The target is a YceD family protein from an unclassified Salinisphaera, and the sequence used here may be just one domain of it. Its binding site centres on a short helix and the loop that follows, where exposed hydrophobic side chains lie beside acidic ones. The starting design, an 80-residue helical minibinder, lays its first and fourth helices against this patch.

Target sequence: MTISSRLPDRVDPRRLAATQARLEGHWPLTDLPRLASSLYWSRDSADMADARLVLDFGEDEQRRVVMDGQLSATVPLVCQRCLASVAWPIHVTVRLTMVRDDDAAAEVPRDREPLVLDDDSLAVGALVDDELILALPLAAHCNNNDCSRSEPAPREGGKRRDNPFAGLADWKRGN

Starting binder: RRSRRGLRITYKEKQVYIKIIEAVNDYINQGKKLTDEDFIEIVSEVGDINPDELKVMAENGKLEEFLADFVEFINEIRKQ

Predicted structure:
């Protein structure tokens, strides 16, 4: 039996936190429009239908609203070596602390992500879309025996930098 | 290696990374392979980075290192 329990697009996180609510459910990948447009849909991907969500709401010691989320899905991507379809597993943990403004965001502990809420509601669909897109690899590859994998060559003449954007900050593109 | 001090990104930076990943996957899903030049164009348009700087990095053989650092930076953020 398939239980298709879709979470609401927007929720009141303050009310959910007050009751320490847990929201559990599935979100069809096709109802995540930005993620879905990034995926490689084929007839082999018909069974990769839903993301699974577990969202736990609560309050921290300063009575700030917090949410701990577990998001998982298997998504269809394209292998960059052989161009075959790849079933790519995603598992994401999200730790949000909801705040009113940027000053309050600066006070959030480093191990949590501050989220500034404009209208006292949380857009669950947009959050799931964002977090699953962030989890996509830049270059997916399959583990098929027929797919030839290049071993990464040792880098010659180059060194890693701590922040790849640090040296480029002075050269911003105008519109 | 990236220092642990750089693990927390701002919301604005997070949105830039999401847009780059979106654009890369949209490009790949058209059945194209991602060339260095294509990646430079995507990152410079979305990441607000001067494309001439990325082109110099590609010509000096440093673009592969940049890709690896970017992927590692994103992966470290996900672990937190």
């Amino acid at each position: 039996m398939t239980i298709s329990s879709r979470l609401p697009d927007r929720v009141d996180p303050r009310r959910l936190a007050a009751t320490q609510a847990r929201l559990e459910g599935h979100w069809p990948l096709t109802d995540l429009p930005r993620l879905a447009s990034s995926l490689y849909w084929s007839r082999d991907s018909a069974d990769m239908a839903d993301a699974r969500l577990v969202l736990d709401f609560g309050e921290d010691e300063q009575r700030r609203v917090v949410m701990d989320g577990q998001l998982s899905a298997t998504v269809p991507l394209v292998c960059q070596r052989c161009l075959a379809s790849v079933a790519w597993p995603i598992h994401v943990t999200v730790r949000l602390t909801m705040v009113r403004d940027d000053d309050a965001a600066a006070e959030v502990p480093r191990d949590r992500e501050p989220l500034v809420l404009d209208d006292d509601s949380l857009a669950v669909g947009a959050l799931v879309d964002d977090e699953l897109i962030l989890a996509l690899p830049l270059a997916a590859h399959c583990n098929n025996n027929d797919c030839s994998r290049s071993e990464p060559a040792p880098r010659e003449g180059g060194k890693r930098r701590d922040n790849p954007f640090a040296g480029l900050a002075d050269w911003k593109r105008g519109n | 290696r990236r220092s642990r001090r750089g693990l927390r990104i701002t919301y604005k930076e997070k949105q830039v990374y999401i847009k780059i990943i979106e654009a890369v996957n949209d490009y790949i899903n058209q059945g194209k392979k991602l060339t260095d030049e294509d990646f430079i164009e995507i990152v410079s348009e979305v990441g607000d980075i001067n494309p001439d700087e990325l082109k110099v990095m590609a010509e000096n053989g440093k673009l592969e290192e940049f890709l690896a650092d970017f992927v590692e930076f994103i992966n470290e953020i996900r672990k937190q």

Every structure and every change in binding described here is a computer prediction, with nothing measured at the bench.

The first round makes the mutation p.Ile74His in the binder's fourth helix, where the isoleucine rests against the target's Leu134. The modelled interface improves, and this becomes the best design so far. The histidine only grazes Leu134 and Leu136, while the binder shifts and picks up contacts with the target's Gln80 and Arg81. The benefit may come from that repositioning more than from the ring itself.

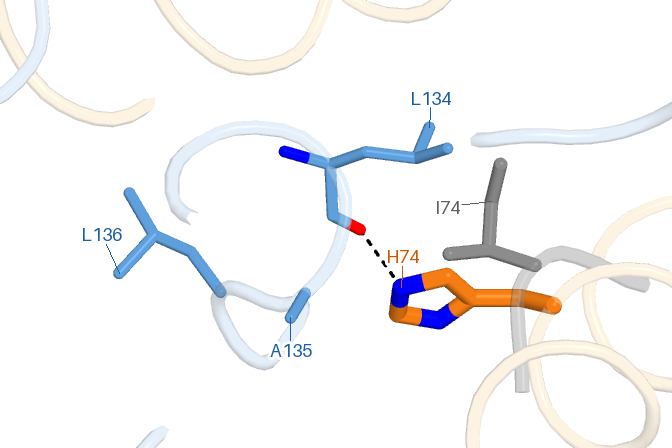
The p.Ile74His mutation beside target Leu134, Ala135 and Leu136, with the old side chain in gray, the new one in orange and target residues in blue. Dashes in these pictures mark polar contacts in a single prediction; only those that persist from model to model count as bonds in the text.

Next come p.Phe39Trp, in the second helix, and p.Ile49Val, in a loop. Phe39 leans on the target's Phe165, while Ile49 has no stable partner in this pose. Predicted affinity is lower, so both are dropped. Tryptophan still meets Phe165 and valine stays clear of the target, leaving the contacts with no obvious explanation.

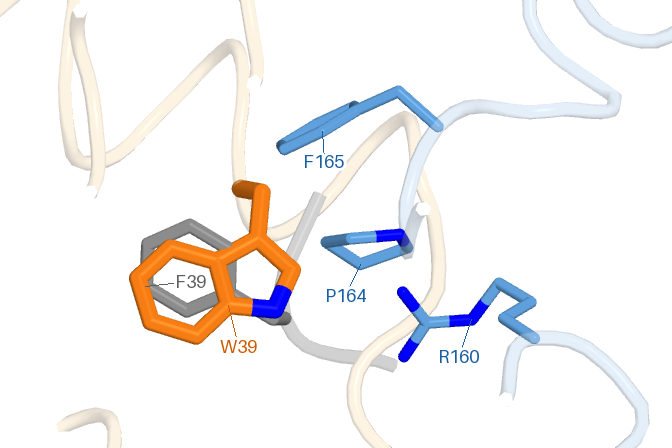
The p.Phe39Trp mutation with target Arg160, Pro164 and Phe165.

The mutation p.Tyr17Gln replaces a first-helix tyrosine that just brushes the target's Leu134. It comes out behind in the prediction. Glutamine brushes the same residue, but the binder moves and loses its new contacts with target Gln80 and Arg81. The aromatic ring may help hold the binder in position.

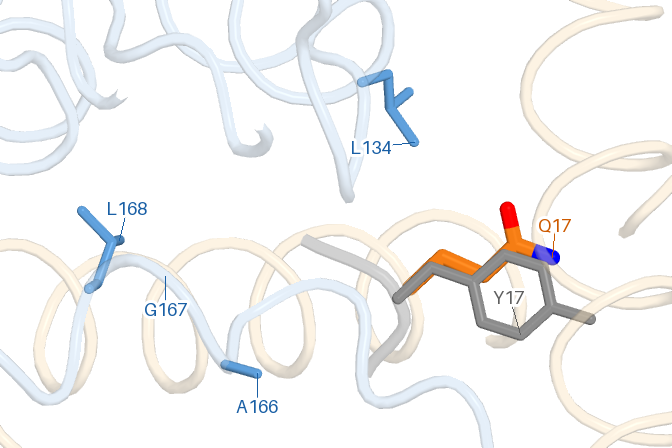
The p.Tyr17Gln mutation with target Leu134, Ala166, Gly167 and Leu168.

In the fourth helix, p.Phe70Thr removes another aromatic ring, this one in light contact with the target's Leu138. The modelled interface deteriorates. Threonine makes no lasting contact, and the same links to target Gln80 and Arg81 disappear. A small polar side chain is probably a poor substitute beside this hydrophobic patch.

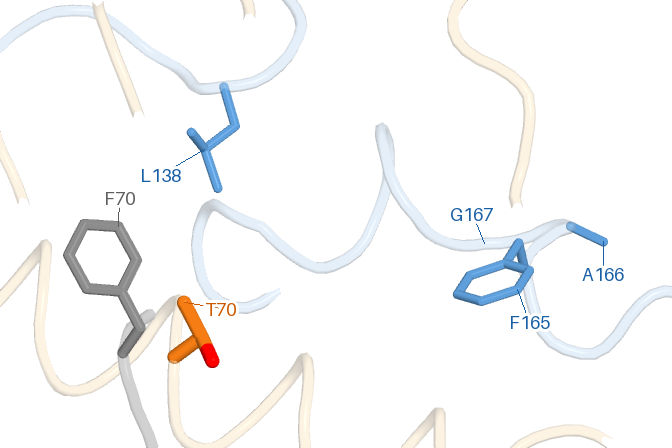
The p.Phe70Thr mutation with target Leu138, Phe165, Ala166 and Gly167.

Further along that helix, p.Ile77Leu alters a residue that skims the target's Leu134. The prediction hardly moves, and isoleucine stays. Leucine has no steady partner on the target, but there was little contact to lose.

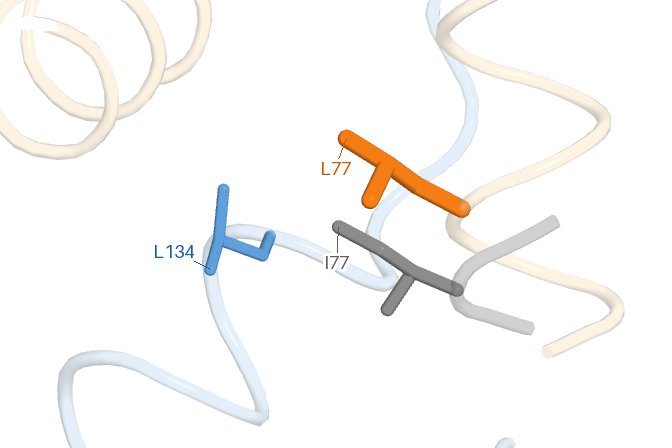
The p.Ile77Leu mutation near target Leu134.

The next round combines p.Ile28Gln in the first helix with p.Arg78Gln in the fourth. Ile28 lies against the target's Gln80, and Arg78 makes glancing contact with its Trp88 and Ala135. Predicted affinity is much higher, and both mutations join the best design so far. Gln28 keeps the packing and adds hydrogen bonds to target Gln80 and the backbone of Leu138, while Gln78 bonds to the backbone of Ala135. As the pose adjusts, the binder's own Gln80 also bonds to the backbone of target Thr93. Neutral amides plausibly suit these exposed backbone groups, though the credit cannot be divided between the two mutations.

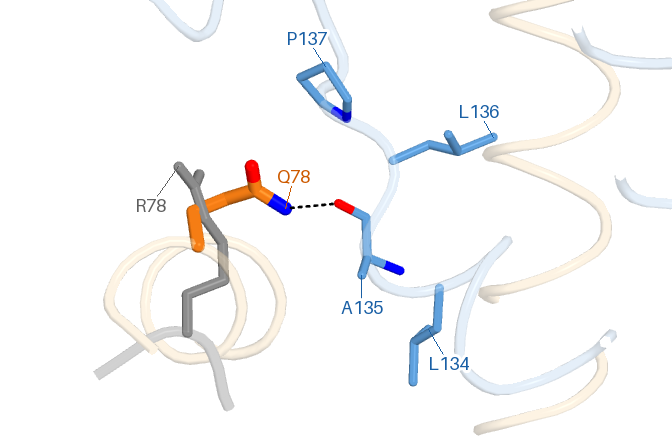
The p.Arg78Gln mutation with target Leu134, Ala135, Leu136 and Pro137, the old binder laid onto the new pose.

With p.Glu64Met, the change falls on a binder loop. The glutamate nestles against the target's Trp171 and Lys172 and hydrogen-bonds to the backbone of Lys172 and Arg173. Predicted affinity is essentially unchanged, and the mutation is set aside. Methionine keeps only the Trp171 contact, while binder Asp69 gains a salt bridge to Lys172. The glutamate's bonds appear to be replaceable.

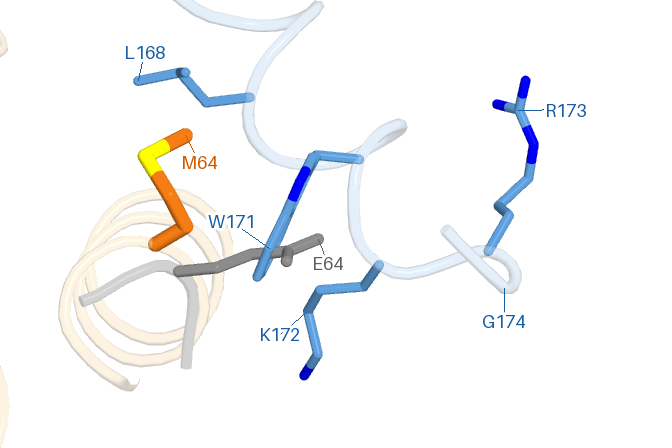
The p.Glu64Met mutation with target Trp171, Lys172 and Arg173.

The same glutamate changes in p.Glu64Val, paired with p.Gln80Ile at the binder's final residue, which bonds to the backbone of target Thr93. This design comes out behind in the prediction. Valine still packs against Trp171 and Lys172, but Ile80 finds no partner, and binder Ile77 loses contact with target Ala135. Since methionine was tolerated at position 64, the lost terminal hydrogen bond is a reasonable suspect, although valine may contribute.

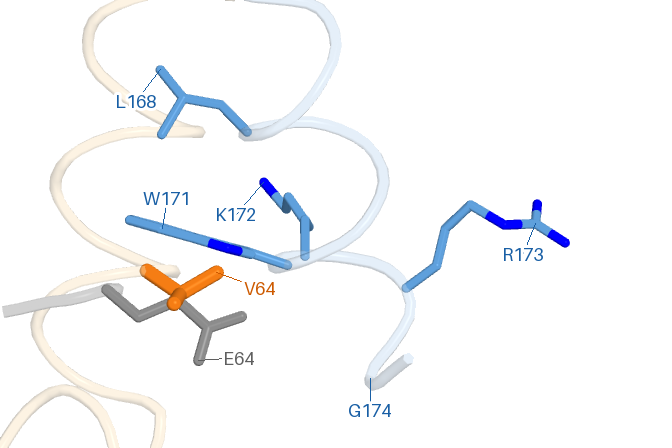
The p.Glu64Val mutation with target Trp171, Lys172 and Arg173.

Two first-helix mutations follow, p.Ile18Lys and p.Gln28Ser. Ile18 sits against the target's Asp130, Ile133 and Leu134, and Gln28 bridges its Gln80 and Leu138. The modelled interface deteriorates sharply. Lysine preserves the packing and forms a salt bridge with Asp130, but brings its positive charge close to target Arg34. Serine, apparently too short, loses the glutamine's hydrogen bonds and only grazes target Val78 and Gln80. Either change could be costly.

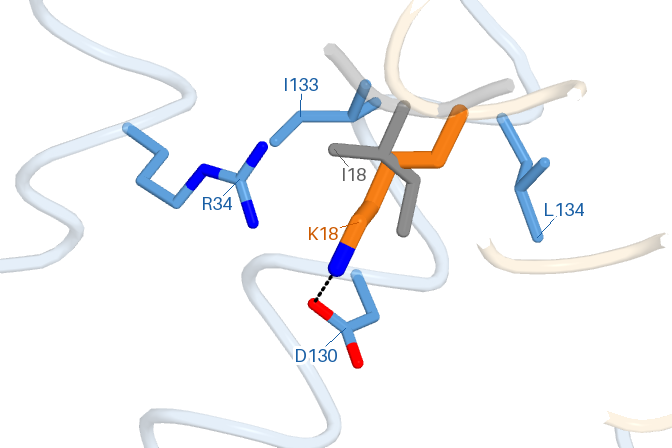
The p.Ile18Lys mutation with target Arg34, Asp130, Ile133 and Leu134.

Then p.Tyr11Lys changes a first-helix residue with no stable target contact, while p.Glu64Pro removes the loop glutamate bound to target Trp171, Lys172 and Arg173. The pair comes out ahead in the prediction and is carried forward. Neither new residue holds on to the target, but the binder shifts. Its Arg4 gains a backbone hydrogen bond with target Arg110, its Ile9 meets Glu113, and its Lys14 meets Asp130. The effect seems indirect, perhaps through proline stiffening the loop or lysine favoring the nearby acidic surface.

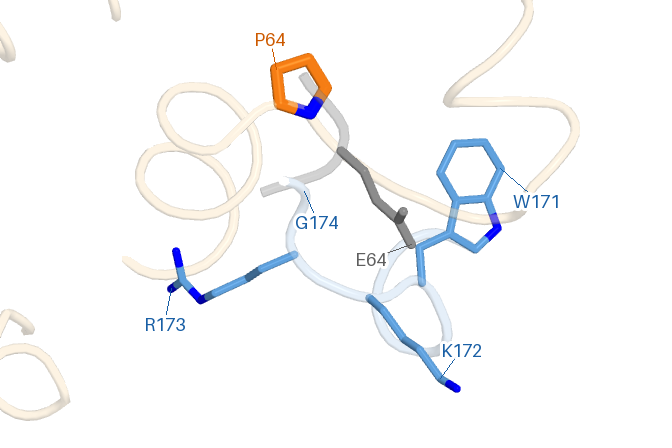
The p.Glu64Pro mutation with target Trp171, Lys172, Arg173 and Gly174.

The mutation p.Glu65Lys reverses a fourth-helix charge that forms a salt bridge with the target's Arg173. Predicted affinity stays about level, and glutamate is retained. Lysine loses the contact, and the recent gains at binder Arg4, Ile9 and Lys14 vanish too, suggesting that none of these is essential.

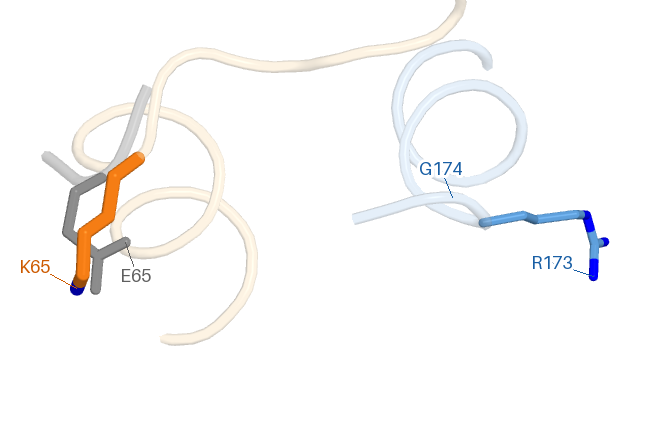
The p.Glu65Lys mutation with target Arg173 and Gly174.

Another round pairs p.Val16Glu in the first helix with p.Asn75Asp in the fourth, neither position being in steady contact with the target. The modelled interface is much the same, so neither is kept. Both acids remain unpartnered, which probably explains why they matter so little.

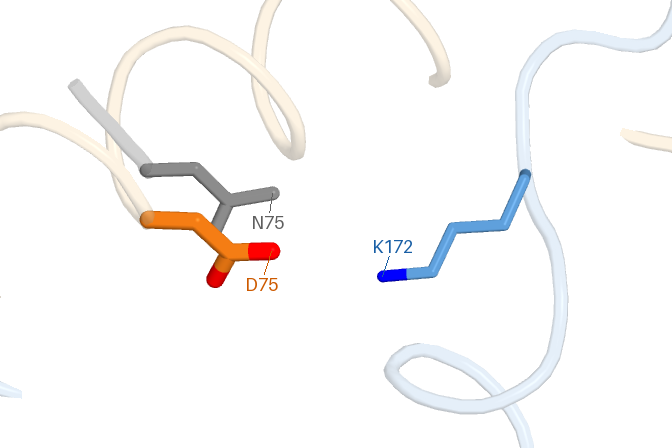
The p.Asn75Asp mutation with target Lys172.

Next, p.Gln28Arg accompanies the loop mutation p.Lys62Glu. Gln28 packs against target Gln80 and bonds to the backbone of Leu138, while Lys62 lightly touches Trp171, Lys172 and Arg173. Predicted affinity is far lower, and both are discarded. Arginine actually reaches more of the target, meeting Val78 and Gln80 and bonding to the backbone of Pro137 and Leu138, while Glu62 only skims Trp171. The contacts alone do not explain the drop. Arginine's bulk and charge may fit poorly here, but Glu62 could share the blame.

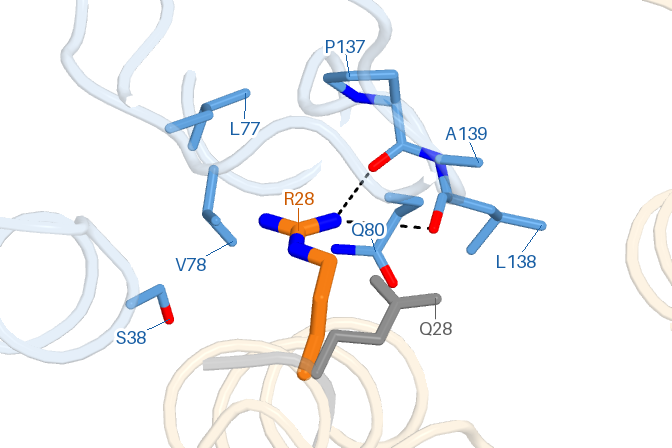
The p.Gln28Arg mutation with target Val78, Gln80, Pro137 and Leu138.

In the fourth helix, p.Glu72Ala takes away another salt-bridge partner of the target's Arg173. The prediction is a draw, and Glu72 remains. Alanine makes no stable contact, so this bridge also looks dispensable, perhaps because other binder acids surround the same arginine.

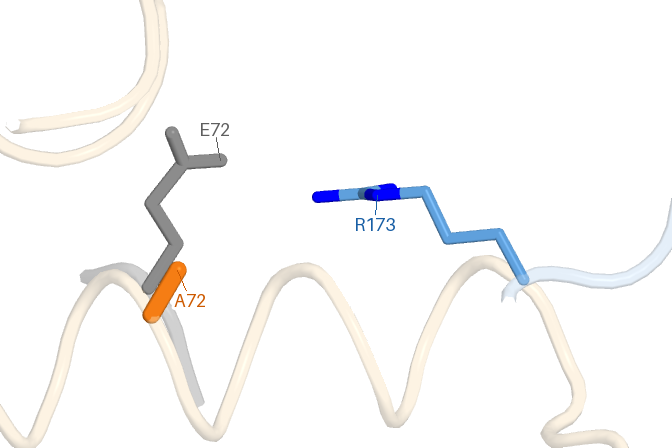
The p.Glu72Ala mutation with target Arg173.

Two conservative mutations come together in p.Ile9Val and p.Asp52Glu. Ile9, in the binder's opening loop, rests on target Glu113, while Asp52, in the third helix, has no target partner. Predicted affinity barely changes, and neither is adopted. Valine loosens the Glu113 contact and Glu52 stays unengaged, consistent with both positions being peripheral.

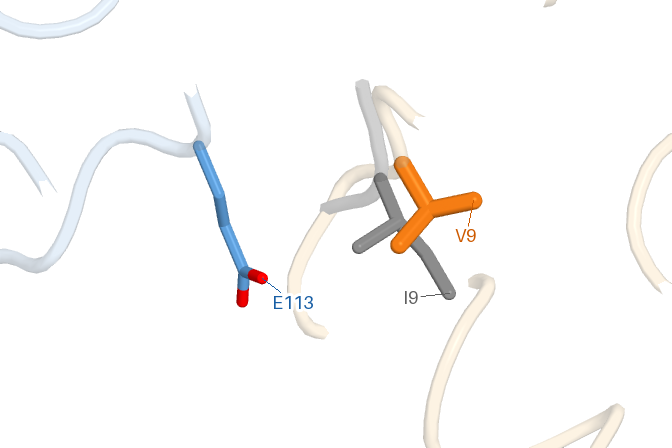
The p.Ile9Val mutation with target Glu113.

The following round makes p.Arg8Asp and p.Asp36Ala. In the opening loop, Arg8 bonds to the backbone of target Val108 and lies along Arg110; in the second helix, Asp36 forms a salt bridge with target Arg160. The modelled interface deteriorates, and the originals stay. Aspartate scarcely reaches Arg110, alanine loses the bridge, and the pose shifts. Two outlying anchors are gone at once, so either could account for the decline.

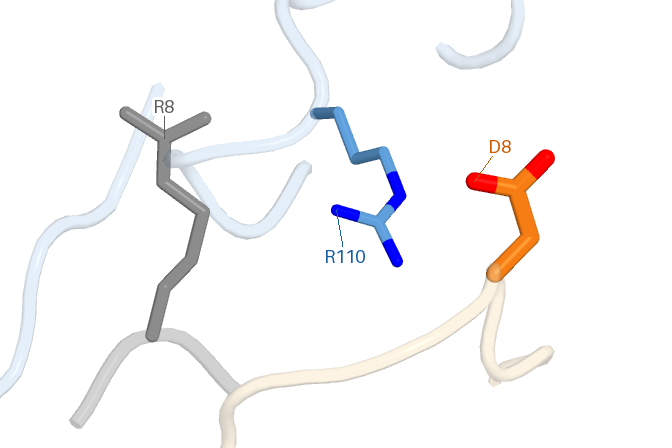
The p.Arg8Asp mutation with target Arg110, the old binder laid onto the new pose.

The mutation p.Ile18Lys returns, now with p.Asn25Leu in the same helix. Ile18 still lies against target Asp130, Ile133 and Leu134, while Asn25 grazes Ser38, Leu77, Leu136 and Pro137. The design comes out level in the prediction and is not kept. Lysine again pairs with Asp130 close to Arg34, and leucine settles against Ser38 and Leu136. This points toward p.Gln28Ser as the main cause of the earlier steep drop, although Leu25 could be masking a cost of the lysine.

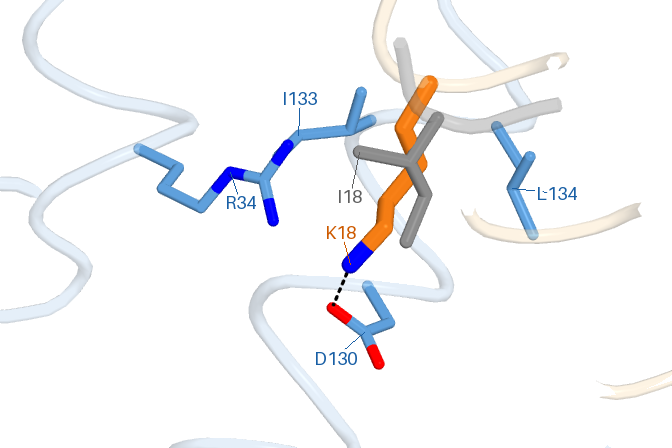
The p.Ile18Lys mutation with target Arg34, Asp130, Ile133 and Leu134.

The best design overall carries p.Tyr11Lys, p.Ile28Gln, p.Glu64Pro, p.Ile74His and p.Arg78Gln. It comes out far ahead of the start in the prediction, and its interface is modelled with confidence.

Final binder: RRSRRGLRITKKEKQVYIKIIEAVNDYQNQGKKLTDEDFIEIVSEVGDINPDELKVMAENGKLPEFLADFVEFHNEIQKQ

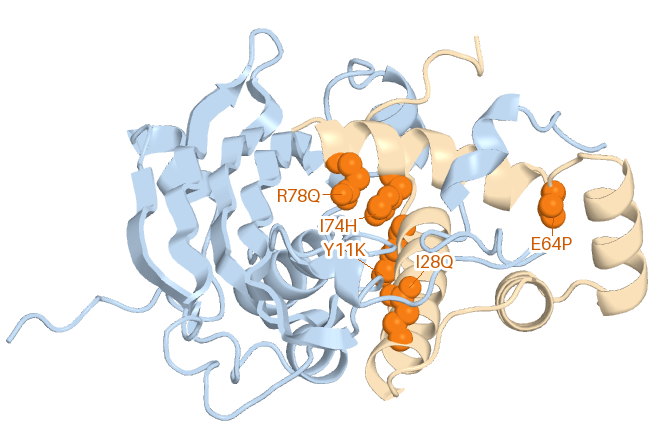
The final complex, with the target in pale blue, the binder in pale orange and side chains that differ from the start as orange spheres.

The predictions favor a binder that covers the target's hydrophobic patches and hydrogen-bonds to the backbone beside them. Binder Ile18 and Ile21 cover target Ile133 and Leu134, Phe70 meets Leu138, and Phe39 meets Phe165. Binder Gln28, His74 and Gln78 supply polar groups for the backbone of Leu138, Leu136 and Ala135, respectively. Position 28 appears to want a medium-length, neutral amide, since designs with serine or arginine there fall far behind, albeit each with a second mutation.

Around the edge, the models favor keeping binder Arg8, Asp36 and Gln80, though each was changed only as part of a pair, and the final pose has Lys14 between target Glu113 and Glu131. Individual salt bridges to target Arg173 seem to count for little, and position 64 needs no direct contact. The predictions argue against trading the aromatic rings at binder positions 17 and 70 for smaller polar side chains, even where their contact with the target looks slight.